Side-chain replacements in a minibinder against SpoVG

A tryptophan on a loop is the most distinctive residue of this site on septation protein SpoVG, a surface formed mostly of strands and loops. The binder is a 79-residue minibinder that meets it largely through strands of its own. Every structure and outcome here is a computed prediction, untested by experiment.

Target sequence: MKNHRLDQRVNPDSIEVKTEVDRKLSLDPSYIVRYQLFEDGSFIGDGVVQYHREASHNDIAIPGWIKKTDGSPLPEEILKNIKREIAQAAIQYINQRRQPEK

Starting binder sequence: NVVVEEDGGRRRRTYAPSTTIDVVDEEGNVYQFTFVLVYDEVEEDGIREITITLRVIIHRAGGRPEVIKYLLYHERARQ

Here is the predicted structure of the unmutated complex.
């Protein structure tokens, strides 16, 4: 499916997650993912987590002091989405490195 | 979770257990620490090399995240 959201700004409860895998600190099976969080373009916090390629469950801990711009805590569903985005960034990075023929 | 990889006469074993703790210091500053211990073993041509490193991921309320890497153990020995 090539659908991409034309206007994600119409969902004001969305938190944008920008991610980068730290190539210098990552050593398979441990991948270090740096992330930044934005609400409606406003930076609300950043962090660094480890993703383990072979773990059946990755416990990604987002610091509890990161708040929405109105000062309220991040809802659980938003936290789950942030963690999912981080995990997907690591998975994509791992998959790119394991397909050298492309 | 231990990862084992072999390529010809070279064998590698690695794993990276981790834990996260929350800390409040004497001045009330709030931190989150994640400790990642990385074990890396390579064996080739009858020589085994083991490296153990510690990565400390530090989050501070009001500050930027920081990662520190420590070499804890290194061994190189003939089998």
């Amino acid at each position: 499916m090539k659908n991409h959201r034309l206007d994600q700004r119409v969902n004001p409860d969305s938190i944008e997650v920008k991610t980068e895998v730290d190539r210098k600190l990552s050593l398979d099976p441990s991948y270090i993912v740096r992330y930044q969080l934005f609400e409606d373009g406003s930076f609300i916090g950043d962090g660094v987590v480890q993703y383990h390629r072979e773990a059946s469950h990755n416990d990604i801990a987002i610091p509890g002091w990161i708040k929405k711009t109105d000062g309220s805590p991040l809802p659980e569903e938003i936290l789950k989405n942030i963690k999912r985005e981080i995990a997907q960034a690591a998975i994509q990075y791992i998959n790119q490195r394991r397909q050298p023929e492309k | 979770n231990v990862v084992v990889e072999e390529d010809g006469g070279r064998r590698r074993r690695t794993y990276a257990p981790s834990t996260t703790i929350d800390v409040v210091d004497e001045e009330g500053n709030v931190y989150q620490f994640t400790f990642v211990l990385v074990y890396d073993e390579v064996e080739e041509d009858g020589i085994r090399e083991i490296t153990i490193t510690l990565r400390v991921i530090i989050h501070r309320a009001g500050g930027r995240p920081e990662v520190i890497k420590y070499l804890l153990y290194h061994e190189r020995a003939r089998q």

The site runs from that tryptophan, W65, across the target strand holding D46 to Q50, to a loop holding L25, L27, D28 and P29. Each design makes one replacement in the running best, which at first is the starting binder.

Design 1. What does V3D do in the binder's first strand? Prediction: The design is less likely to bind, by the model. Binder V3 rests against target P29 and E54, whereas the aspartate variant has no reliably predicted pose. A negative charge beside E54 may be the cause. Valine stays.

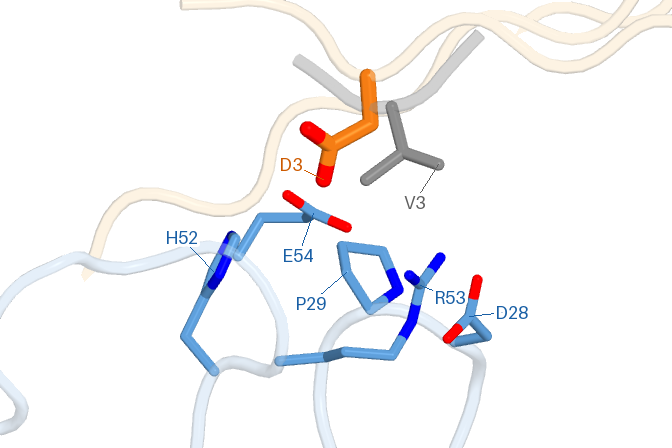
V3D is laid onto the earlier pose, with the old side chain gray, the new one orange and target D28, P29, H52, R53 and E54 blue. Dashes in these pictures mark polar contacts in a single prediction; a bond that most other predictions lack is treated as absent in the text.

Design 2. How does P65H fare in a binder loop? Prediction: The calculation disfavors it. The proline lies against target D46, G47 and V48, and with histidine the binder's placement becomes uncertain. Proline's compact, rigid ring may shape the loop to fit this strand, and it is retained.

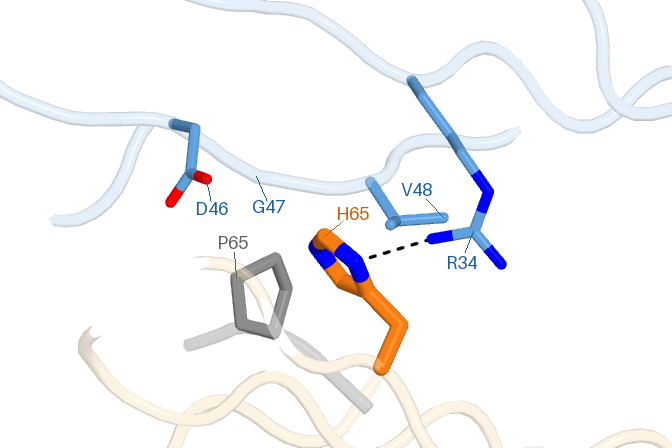
P65H is shown with target R34, D46, G47 and V48.

Design 3. What follows from H59W in the binder's fifth strand? Prediction: By the model, binding is less likely. The histidine touches target G47, V48, P63 and W65 and forms a hydrogen bond to the V48 backbone. No dependable complex emerges with tryptophan, which is probably too bulky for this space. The starting binder remains the running best.

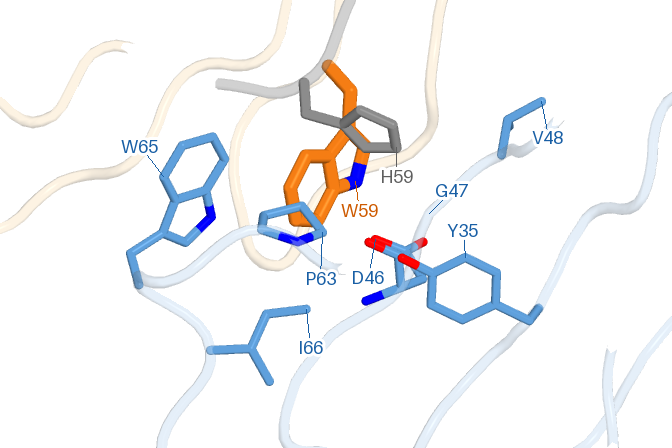
H59W is laid onto the earlier pose near target G47, V48, P63 and W65.

Design 4. What is the effect of R55L, in the same strand? Prediction: It is strongly favored by the calculation. Arginine contacts target I32 and hydrogen-bonds to the backbone of target L25. Leucine keeps only the I32 contact, and binder I57 loses touch with target V49. These losses do not explain the gain, but leucine plausibly suits the nonpolar surroundings without the cost of burying a charge. R55L is carried forward.

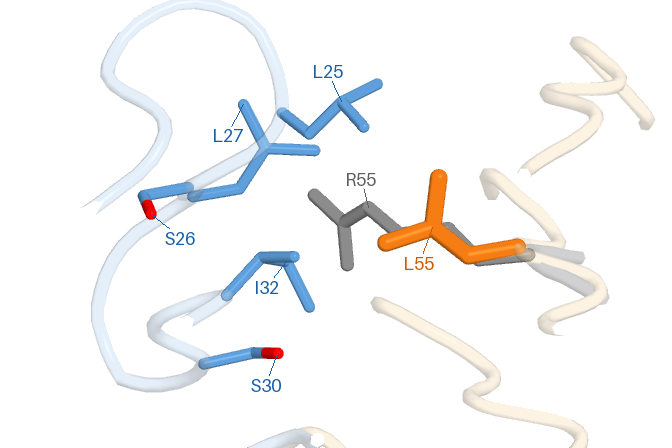
R55L is shown with target L25, L27, S30 and I32.

Design 5. How does H59Q compare with the running best? Prediction: The model makes it less likely to bind. Glutamine preserves the hydrogen bond to the target V48 backbone and the contact with W65, but gives up histidine's packing against G47, V48 and P63. The flexible side chain seems to fit more loosely, and it is not kept.

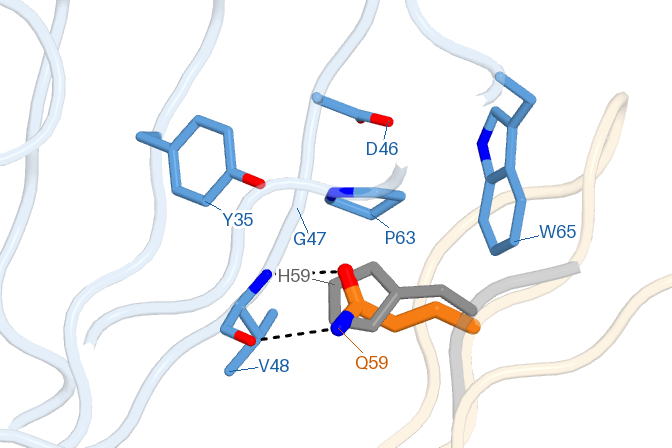
H59Q is shown with target G47, V48, P63 and W65.

Design 6. What happens with H59L? Prediction: The calculation strongly disfavors it. Leucine still touches target G47, P63 and W65, but cannot hydrogen-bond to V48. Elsewhere, binder I57 regains target V49, binder V3 loses target E54, and binder E5 loses both its salt bridge to target R53 and its closeness to the like-charged D28. Covering a backbone polar group without a partner is a likely cost. The running best is unchanged.

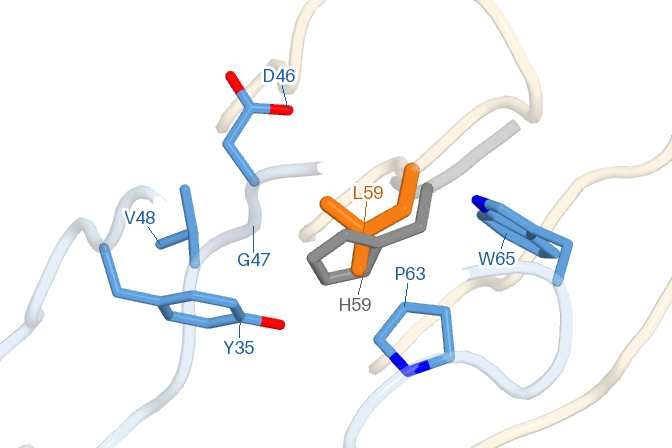
H59L is shown with target G47, V48, P63 and W65.

Design 7. What does P65M do in the binder loop? Prediction: This design is far less likely to bind, by the model. Proline's fit against target D46, G47 and V48 gives way to a pose too uncertain to interpret. Methionine is nonpolar too, which suggests that the ring's shape or stiffness is what counts. Proline stays.

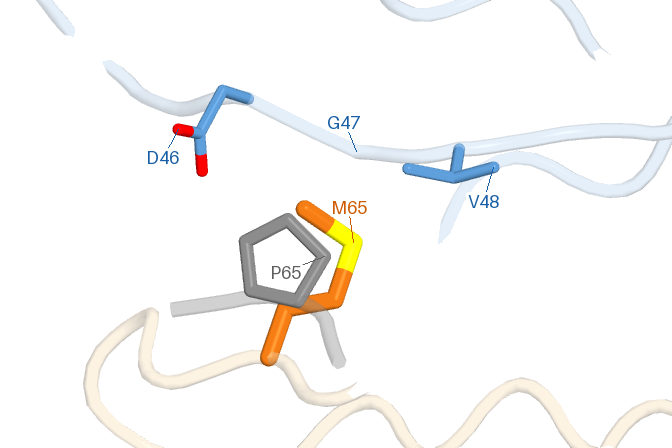
P65M is shown with target D46, G47 and V48.

Design 8. How does H59T fare? Prediction: It is heavily disfavored by the calculation. Of histidine's contacts, threonine retains only target W65. Its hydroxyl can form hydrogen bonds, but the short, branched side chain apparently cannot bring it to the V48 backbone. The replacement is dropped.

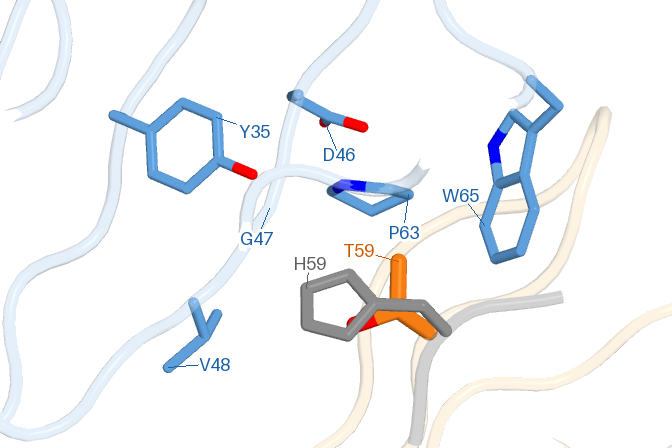
H59T is shown with target G47, V48, P63 and W65.

Design 9. What follows from H59N? Prediction: By the model, the design is far more likely to bind. Asparagine keeps the hydrogen bond to the target V48 backbone and lies against G47 and W65, though it no longer packs against V48 or P63. Binder Q32 also gains a hydrogen bond to the backbone of target A61. One carbon shorter than glutamine, asparagine may make the same bond with less strain and let its neighbors settle closer. H59N joins R55L in the running best.

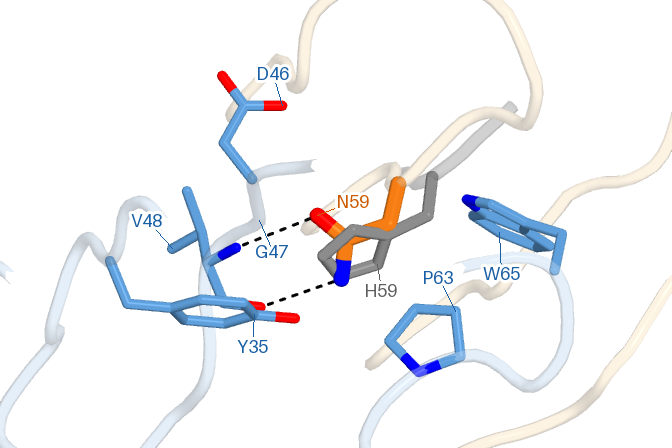
H59N is shown with target G47, V48, P63 and W65.

Design 10. What is the effect of T14R in the binder's second strand? Prediction: The calculation rates it about the same. Both residues hydrogen-bond to the backbone of target D28. Arginine adds packing against L27 and D28, while binder R12 loses its own bond to that backbone, so gain and loss may cancel. Threonine stays.

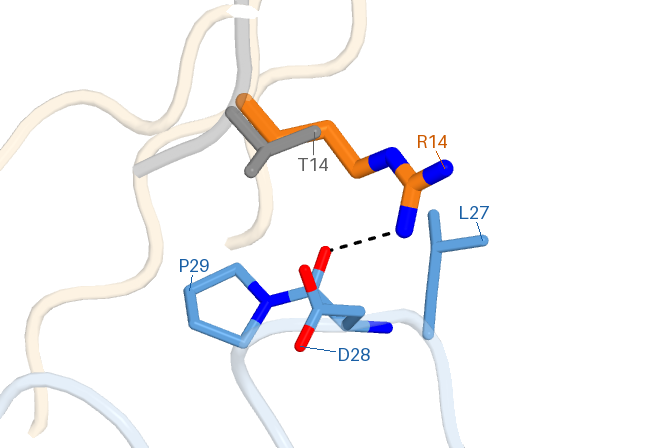
T14R is shown with target L27, D28 and P29.

Design 11. What happens with A16P, in the loop after that strand? Prediction: Binding becomes much less likely, by the model. Alanine sits against target P29 and S30, while proline makes no lasting contact. Binder V3 also loses target P29, binder R12 loses its bond to the target D28 backbone, and binder E5 is no longer near D28. Proline's restricted backbone may distort this part of the interface. Alanine is retained.

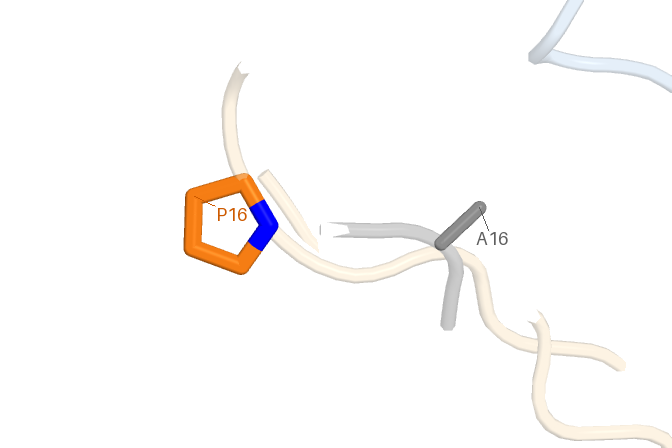
A16P is shown with the old binder laid onto the new pose and no target residue near enough to draw.

Design 12. How does V38L fare in the binder's fourth strand? Prediction: The calculation favors it. Both side chains touch target L27, but the longer leucine may fit against it more fully. Meanwhile, binder A16 trades its contact with target P29 for a hydrogen bond from its backbone to target Q50. V38L is carried forward.

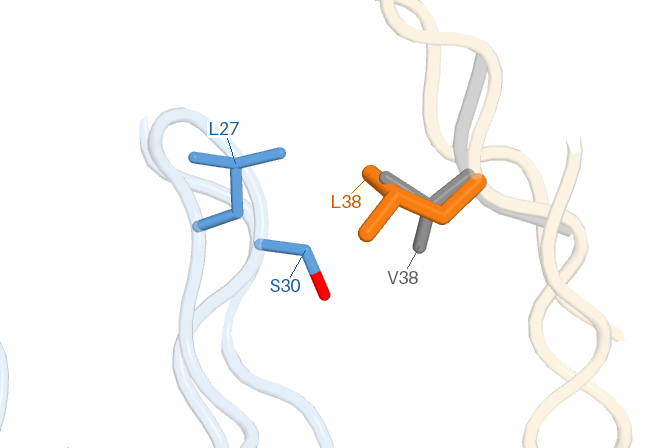
V38L is shown with target L27 and S30.

Design 13. What does S18Q do in the binder's third strand? Prediction: The design is less likely to bind, by the model. Glutamine hydrogen-bonds to target Q50, as serine does, and adds packing against it, but the bond between Q50 and the binder A16 backbone disappears. The larger side chain may push Q50 out of position. Serine stays.

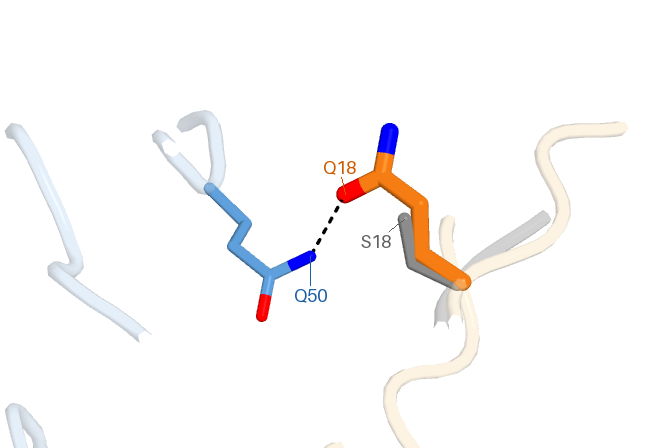
S18Q is shown with target Q50.

Design 14. What follows from R64S in a binder loop? Prediction: The modelled likelihood of binding is essentially unchanged. Arginine forms a salt bridge with target D46, and serine has no persistent partner. The bridge seems to add little, as is common when water competes for charged groups. The running best keeps arginine.

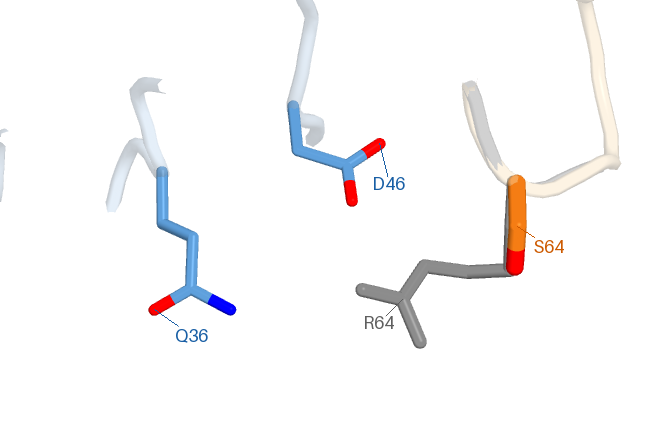
R64S is shown with target Q36 and D46.

Design 15. What is the effect of L55A in the binder's fifth strand? Prediction: It is strongly disfavored by the calculation. Leucine reaches target I32, whereas alanine holds no stable contact and probably leaves a gap. Binder I57 gains target V49 and Q50, and binder K69 bonds to the target L25 backbone, but binder V3, A16 and D40 lose their links to target P29, Q50 and L27, respectively. Leucine stays.

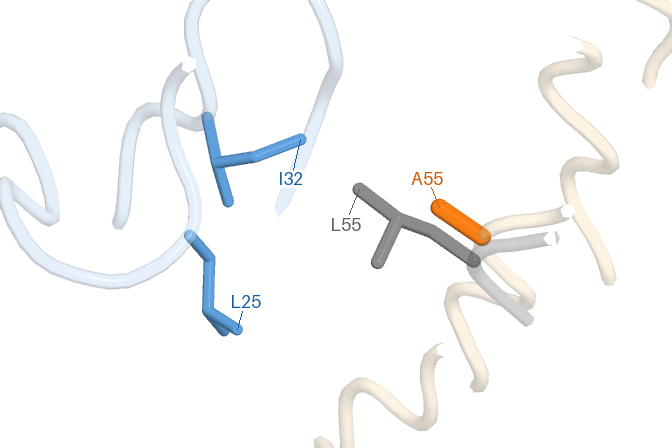
L55A is shown with target L25 and I32.

Design 16. How does Q32Y fare in the binder's fourth strand? Prediction: By the model, it is less likely to bind. Tyrosine still touches target W65, but merely rests on target A61, whose backbone glutamine hydrogen-bonds to. Binder N59 loses target G47, while binder A16 regains target P29 and switches its backbone bond from target Q50 to H52. The ring may both cost a useful bond and crowd N59. Glutamine is retained.

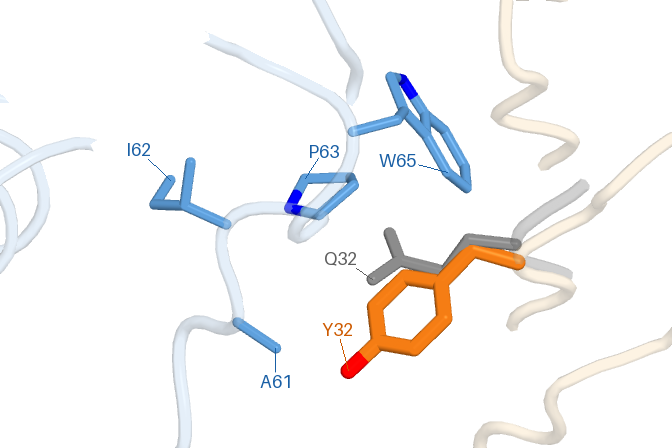
Q32Y is shown with target A61, I62, P63 and W65.

The best overall is design 12, which carries V38L, R55L and H59N. The calculation favors it far above the starting binder and predicts its interface with confidence.

Final binder sequence: NVVVEEDGGRRRRTYAPSTTIDVVDEEGNVYQFTFVLLYDEVEEDGIREITITLLVIINRAGGRPEVIKYLLYHERARQ

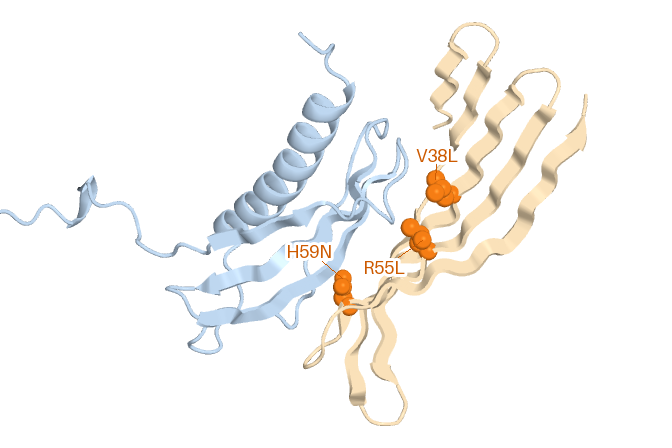
The whole final complex has the target in pale blue, the binder in pale orange and the side chains that differ from the start as orange spheres.

Against this target, the predictions favor medium-sized nonpolar side chains facing the nonpolar residues: leucine at binder position 55 for target I32, and at 38 for target L27. Near target W65 they favor amides that reach exposed backbone, with binder N59 bonding to target V48 and binder Q32 to target A61. They also favor keeping the binder's compact residues: P65 against target D46 to V48, V3 against target P29, and A16 and S18 beside target Q50. Binder positions 14 and 64 appear more tolerant, though each is tested with only one replacement.

The predictions disfavor arginine or alanine at binder position 55, aspartate at 3, proline at 16, and histidine or methionine at 65. They also weigh against extra bulk at 18 and 32, and against a side chain at 59 that is too long, too large or unable to bond to the target backbone.